Side-chain swaps in a nanobody against a bacterial SCP2 domain

The target is an SCP2 sterol-binding domain-containing protein from Dyadobacter frigoris: MSLQILTDRVTTMLGTDSGLDSTVKFKTDEGSVFINAKVVPNTVTNDDLDADCTLEISAKNALKLMDGDLNAMMALMSGKLKIDGDMGVAMKIAETFGGK

The starting binder is a nanobody: QVQLQESGGGLVQAGDSLRLSCTTSGSTSSIFPIGWFRQAPGEEREFGASIGWSGSTEYADSVKGRFTISRDNAKNTVYLQMNSLKAEDTAVYYCAALVYGRTPRGGLKRYWGQGTQVTVSS

Folding the sequences together gives this model.
Amino acid sequence: MSLQILTDRVTTMLGTDSGLDSTVKFKTDEGSVFINAKVVPNTVTNDDLDADCTLEISAKNALKLMDGDLNAMMALMSGKLKIDGDMGVAMKIAETFGGK
Amino acid sequence: QVQLQESGGGLVQAGDSLRLSCTTSGSTSSIFPIGWFRQAPGEEREFGASIGWSGSTEYADSVKGRFTISRDNAKNTVYLQMNSLKAEDTAVYYCAALVYGRTPRGGLKRYWGQGTQVTVSS
């Protein structure tokens, strides 16, 4: 339920060519949202693959981030969001999605 | 290892301004996200403002329009300009940093400063 909503939101916000030139995974309690931005059009799947950057966050908190109901810095400092991998890519994603 | 030192707190009257400073040292990276949080007595620490790697800023609704965060990389210092202060702004203000290590097993590290007291009286 929340995973599919998250997947649809990520797909919409990513567009056809995000420019990330990386792989990014949202690893949630309901499953994964895997972004391949190394190809055009960029793809989004629910496969649990290794990615250049992994964001560990619950599906509900990911949606709150995107709705602006959860501040990204607060989530990181509190441990509700954990990031592994390329931090520049991760922060771009969080800033892009954190207001919308 | 990163160390954060806050300064600039004090006692002021409602309507006054203050500028807080957060100086970083010991970083293996020259630029990383810095934020200001605050904690009033008996309350949980809350987000105030942050400045990211790209220089983008974010503010809590309660301070938007009154507080401005800025960064001077040459001085390794982040500032919080607090204008039009209210009694409700009374709190200990903490600087926080997120630092990503460049080692093969480096992860995100969280650093807090010791805090600086801001007291706004009527």

The site is a methionine-rich patch of the target, with Met73, Met74, Leu76, Met77, Met87 and Met91 in helices, Ile83 in a strand, and Asn71 and Gly85 in loops. Numbering runs sequentially along each chain, without an antibody scheme. All structures and binding effects described here are computed predictions, not measurements.

At the start, the binder's framework residues Phe37, Phe47 and Trp112 lie against the target's Met73, Met74 and Met77 cluster, and its CDR2 and CDR3 loops reach across to Met87. Each design is built from, and compared with, the best so far, called the incumbent.

The first design makes the swap W53I in CDR2, where the tryptophan rests on the target's Met87 and Met91. The thing to know about W53I is that it leaves the predicted interaction about the same, so the incumbent stays. Ile53 has no steady contact, and the binder's Tyr100 loses its hydrogen bond to the target's Gly85 backbone. The contacts do not explain why these losses cost so little.

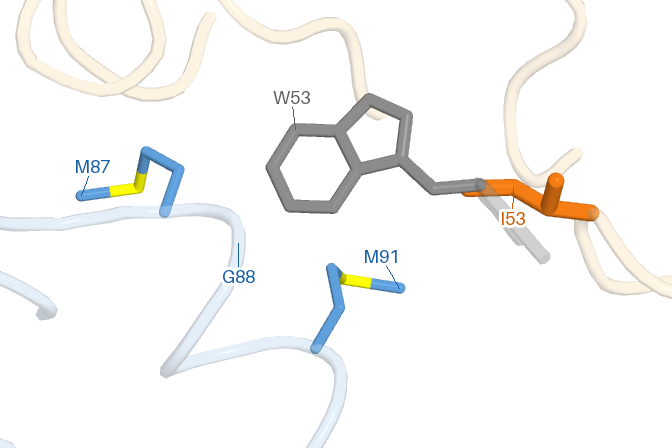
W53I near the target's Met87 and Met91, with the old side chain gray, the new one orange and target residues blue. These views use one predicted model apiece and draw its polar contacts as dashes; only those that persist from model to model count as bonds in the text.

Next comes I34T+Y100W+L108S. Ile34 in CDR1 grazes the target's Met73. In CDR3, Tyr100 lies on the target's Gly85 and Met87 and hydrogen-bonds to the Gly85 backbone, while Leu108 meets Leu76 and Met87. For the binder in complex with the target, this variant is predicted to enhance affinity, and it becomes the incumbent.

Trp100 keeps the hydrogen bond and covers the target's Ile83, Met87 and Ala90, Ser108 bonds to the Ile83 backbone, and Thr34 still only brushes Met73. The binder's Trp53 gains Ala90 and Ala94, though its Leu98 leaves Met73 and Met77 and its Arg110 loses a bond to Leu76. A broader ring and a new polar anchor plausibly outweigh the losses, but the credit belongs to the set.

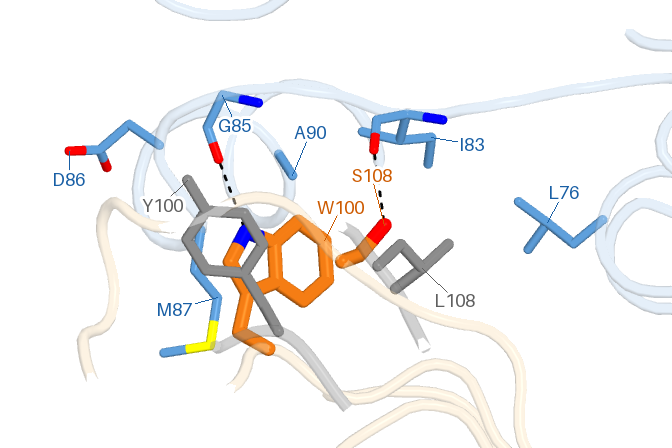
Y100W and L108S beside the target's Leu76, Ile83, Gly85, Met87 and Ala90.

W100L replaces that new tryptophan, which spans the target's Ile83, Met87 and Ala90 and bonds to Gly85. With W100L, the binder is expected to bind less avidly. Leu100 touches only Met87. Leucine is smaller and has no side-chain hydrogen-bond donor, so hydrophobicity alone seems insufficient here.

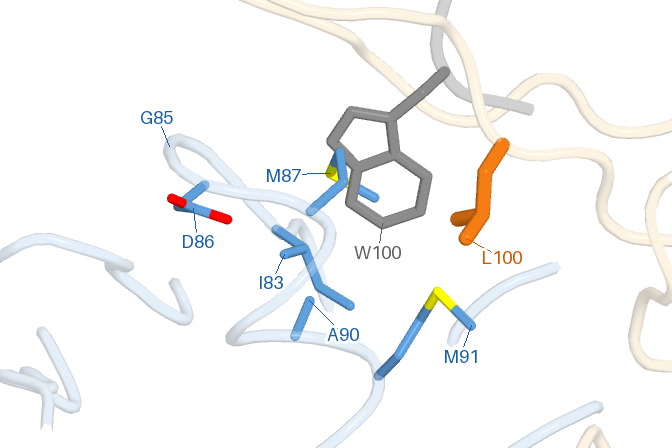
W100L among the target's Ile83, Gly85, Met87, Ala90 and Met91.

In E58N+W100P+R105S, the binder's Glu58 starts out hydrogen-bonded to the target's Asn71, Trp100 has the contacts just described, and Arg105 in CDR3 has no regular partner. This trio greatly weakens the predicted interaction, and the complex cannot be modelled reliably. Losing the ring while proline constrains the loop is a plausible cause, although the other swaps may contribute.

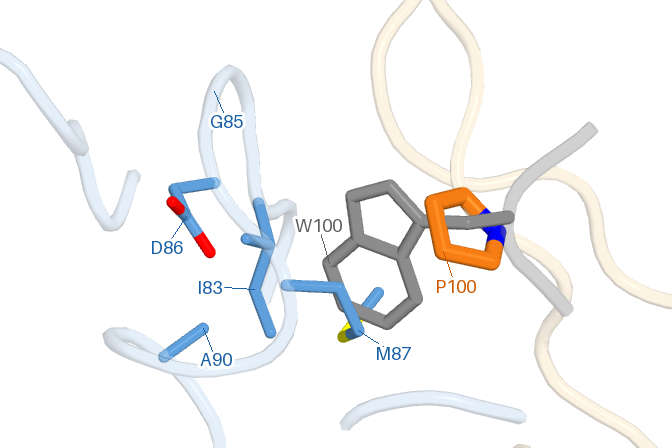
W100P with the target's Ile83, Gly85, Asp86, Met87 and Ala90.

P33R+L98F+G106S alters CDR1 and CDR3. Pro33 skims the target's Met73, Leu98 sits against Leu76, and Gly106 just reaches Gly85. The variant is computed to reduce affinity sharply, with no trustworthy placement on the target. Each swap adds bulk near the interface, so crowding is possible, but none can be singled out.

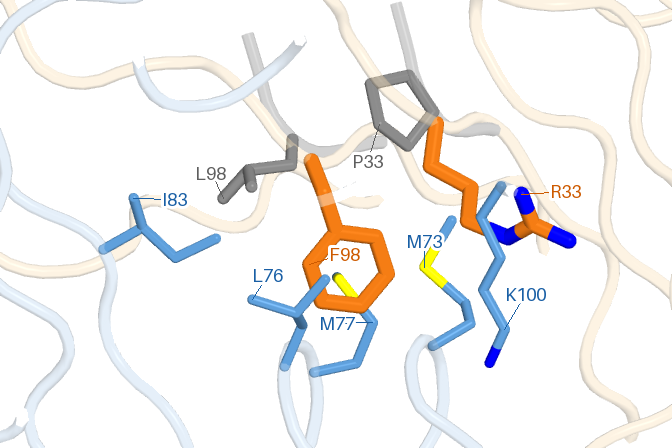
L98F and P33R laid onto the earlier design's pose, with the target's Met73, Leu76, Met77, Ile83 and Lys100.

S54T adds a methyl group to a CDR2 serine that has no lasting target contact. With S54T, the modelled binder holds the target less avidly. Thr54 finds no partner either, so the contacts leave this result unexplained.

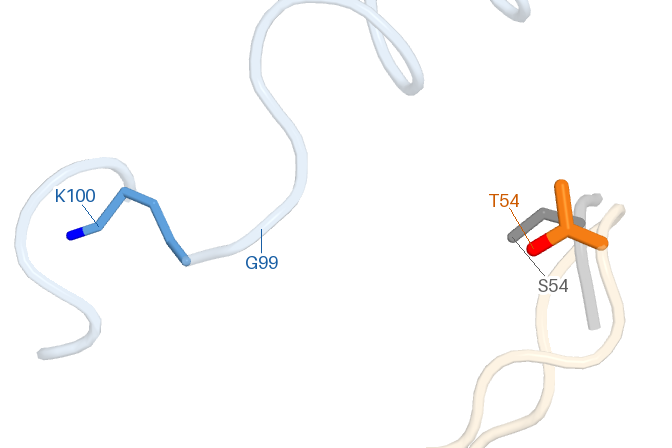
S54T with the target's Gly99 and Lys100.

L98I changes the shape, but not the size, of the CDR3 side chain resting on the target's Leu76. The thing to know about L98I is that it strengthens the predicted interaction, giving a new incumbent. Ile98 contacts Met73 and Met77 as well as Leu76, and the binder's Ser108 adds a backbone-to-backbone hydrogen bond with the target's Ile83. Branching closer to the backbone may fit this nonpolar patch better and help steady the loop.

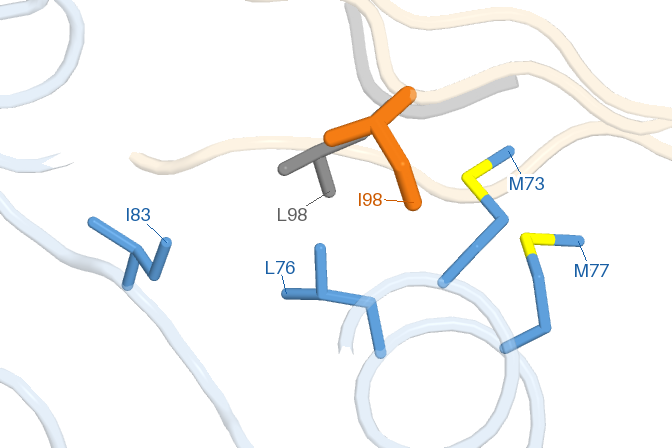
L98I among the target's Met73, Leu76, Met77 and Ile83.

The next design is P33V+G35R+P104I. Pro33 and Gly35 in CDR1 both graze the target's Met73, while Pro104 in CDR3 shares a backbone hydrogen bond with Met87. In the computed complex, this is a strongly affinity-reducing change, and no dependable pose emerges. Arginine may not fit where glycine was, and removing two prolines may reshape the loops, but these effects cannot be separated.

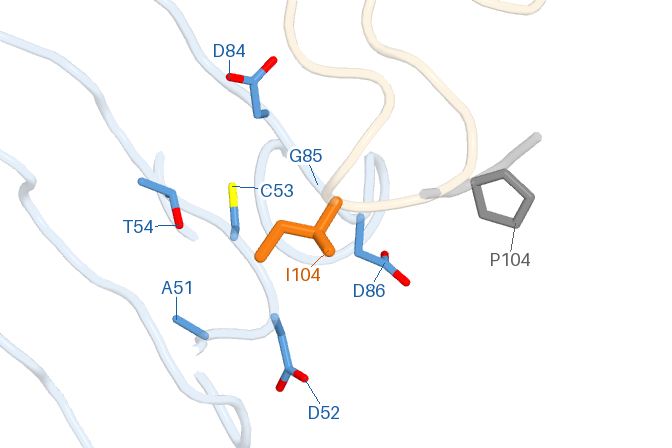
P104I laid onto the earlier design's pose, near the target's Asp84, Gly85 and Asp86.

W100L now appears alongside Ile98, again replacing a ring that covers the target's Ile83, Met87 and Ala90 and bonds to Gly85. The binder is predicted to bind less avidly. Leu100 reaches Ile83 and Met87 this time, but misses Ala90 and the hydrogen bond. A loss in both backgrounds supports the inference that tryptophan's breadth and polar NH matter.

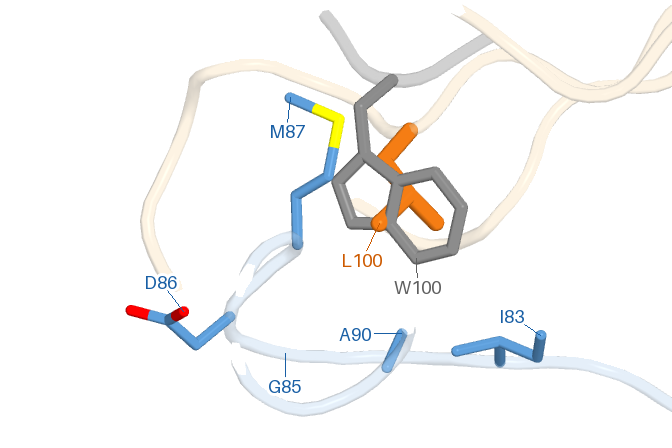
W100L beside the target's Ile83, Gly85, Asp86, Met87 and Ala90.

S30N changes a CDR1 serine with no steady hold on the target. This swap weakens the predicted interaction. Asn30 only brushes the target's Met87, and other contacts shift: the binder's Phe32 gains Met87 and Pro33 gains Met73, while Phe47 leaves Met73 and Trp53 leaves Ala90 and Ala94. The trade may be unfavorable, but the contacts give no clear reason.

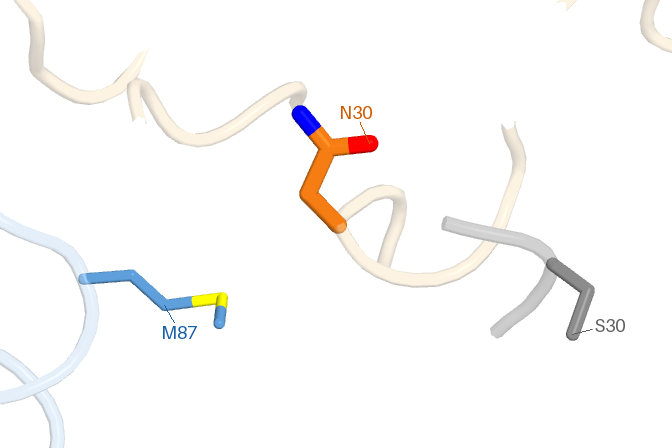
S30N near the target's Met87, with the old binder laid onto the new pose.

W53F+I98L+W100Y makes conservative swaps at three contact positions. The binder's Trp53 lies on the target's Ala90, Met91 and Ala94, Ile98 on Met73, Leu76 and Met77, and Trp100 on Ile83, Met87 and Ala90, with its bond to Gly85. The variant is predicted to reduce affinity greatly, and its position on the target is unresolved. Shrinking two rings while undoing L98I may loosen too much at once.

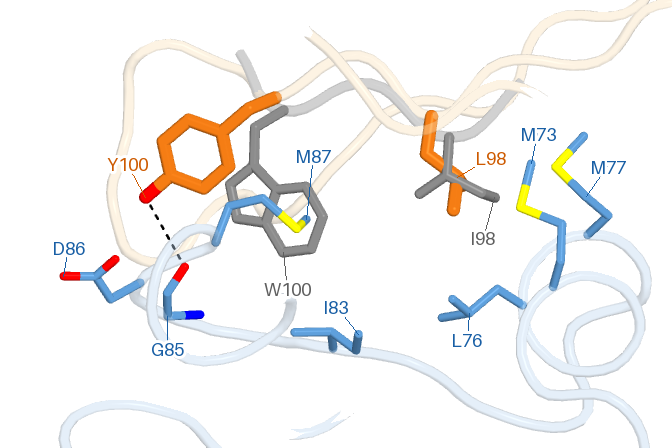
W100Y and I98L with the target's Met73, Leu76, Met77, Ile83, Gly85 and Met87.

I98T puts a smaller, polar residue in place of the isoleucine touching the target's Met73, Leu76 and Met77. With I98T, the binder is expected to bind far less avidly. Thr98 retains only Leu76, and the binder's Trp53 slips off Ala90. Threonine branches as isoleucine does, so branching evidently needs to come with enough nonpolar bulk.

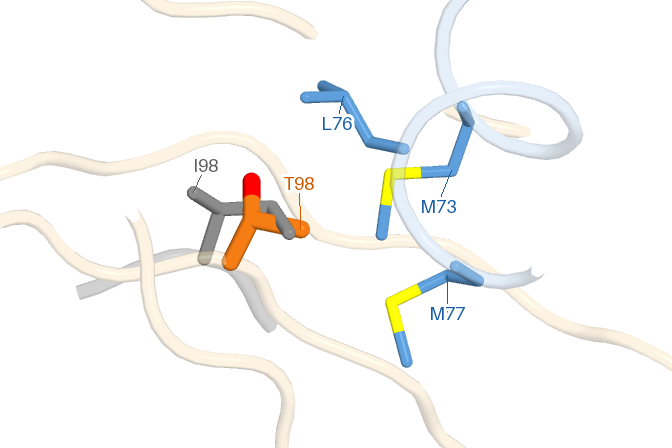
I98T facing the target's Met73, Leu76 and Met77.

Y111I replaces a CDR3 tyrosine that makes only glancing contact with the target's Met77. The thing to know about Y111I is that it greatly weakens the predicted interaction. Ile111 has no steady contact, the binder's Phe47 loses Met73, and its Arg110 gains a bond to the target's Ser78 backbone. These changes hardly account for so large a drop; the tyrosine may support the loop's shape.

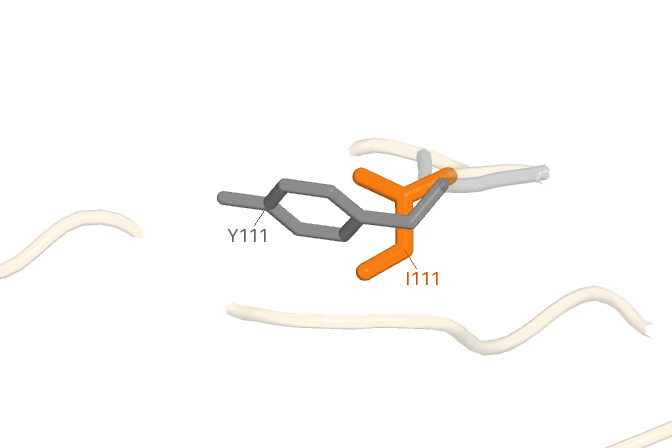
Y111I with the old binder laid onto the new pose and no target residue close enough to draw.

P33E exchanges the CDR1 proline at the edge of the target's Met73 for glutamate. For the modelled complex, this is an affinity-enhancing change, and the design becomes the incumbent. Glu33 rests against Met73, and the neighboring Phe32 gains the target's Met87, Ala90 and Met91, while the binder's Trp53 gives up Ala90 and Ala94. No salt bridge appears, so the benefit may come from glutamate's methylene groups and a repositioned CDR1. Removing proline is no guarantee, since the combinations carrying arginine or valine here fare poorly.

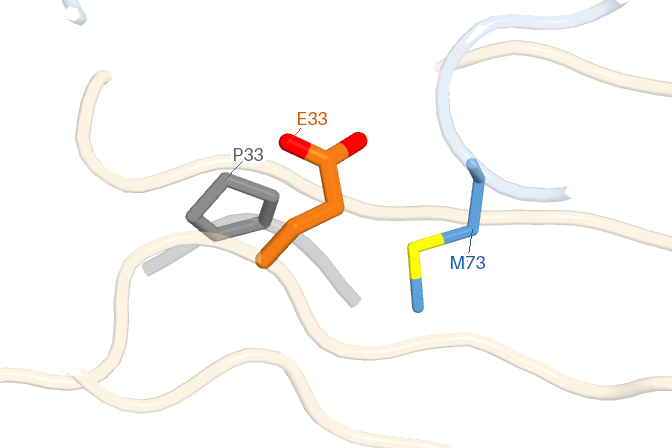
P33E beside the target's Met73.

G35S adds a small side chain to the CDR1 glycine that skims the target's Met73. With G35S, the binder is predicted to bind much less avidly, and no credible pose is found. Together with the design containing G35R, this suggests that the position has little room for any side chain, or needs glycine's backbone freedom.

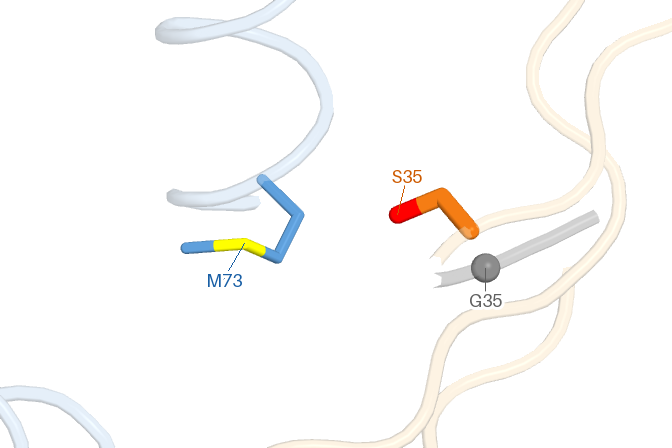
G35S beside the target's Met73.

W53F+I98L+W100Y returns, now with Glu33 present. The binder's Trp53 touches the target's Met91, Ile98 covers Met73, Leu76 and Met77, and Trp100 spans Ile83, Asp86, Met87 and Ala90 while bonding to Gly85. The combination greatly weakens the predicted interaction. Phe53 and Leu98 keep their predecessors' partners, but Tyr100 holds only Met87. The binder also loses Phe32's contact with Ala90, Ser108's bond to Ile83 and Arg110's bond to Ser78. This points toward position 100, without isolating it.

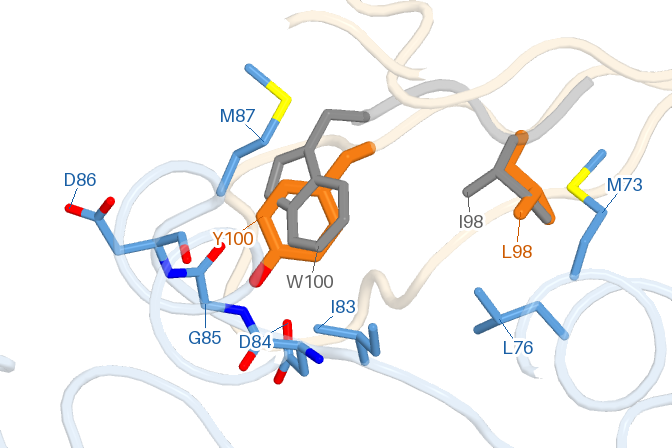
W100Y and I98L with the target's Met73, Leu76, Ile83, Gly85, Asp86 and Met87.

The best design overall carries P33E+I34T+L98I+W100 in place of Tyr100, together with L108S. It is predicted to bind far better than the starting nanobody, with moderate confidence in the modelled interface.

Its sequence is: QVQLQESGGGLVQAGDSLRLSCTTSGSTSSIFETGWFRQAPGEEREFGASIGWSGSTEYADSVKGRFTISRDNAKNTVYLQMNSLKAEDTAVYYCAAIVWGRTPRGGSKRYWGQGTQVTVSS

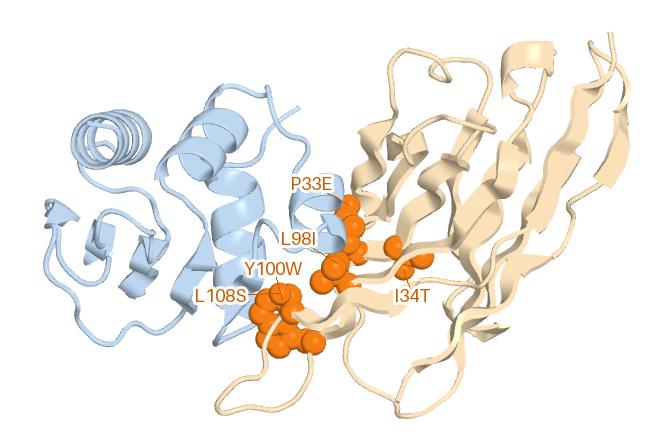
The whole final complex, with the target pale blue, the binder pale orange and side chains that differ from the start as orange spheres.

The predictions favor close nonpolar packing on the target's methionines, edged by hydrogen bonds to its backbone. Around Met73, Met74 and Met77, that means the binder's aromatic Phe37, Phe47 and Trp112, with isoleucine at 98 also covering Leu76 and glutamate at 33 lying along Met73. Around Met87, they favor the broad, hydrogen-bonding Trp100, with Phe32 alongside. The binder's Ser108, Arg110 and Glu58 supply polar anchors to the target's Ile83, Ser78 and Asn71 respectively, although their individual worth is untested.

The predictions argue against shrinking the binder's Trp100, making position 98 small and polar, or adding a side chain at Gly35. They also favor keeping its Tyr111, Ser30 and Ser54, even though these contact the target little, while Trp53 tolerates isoleucine in the starting background.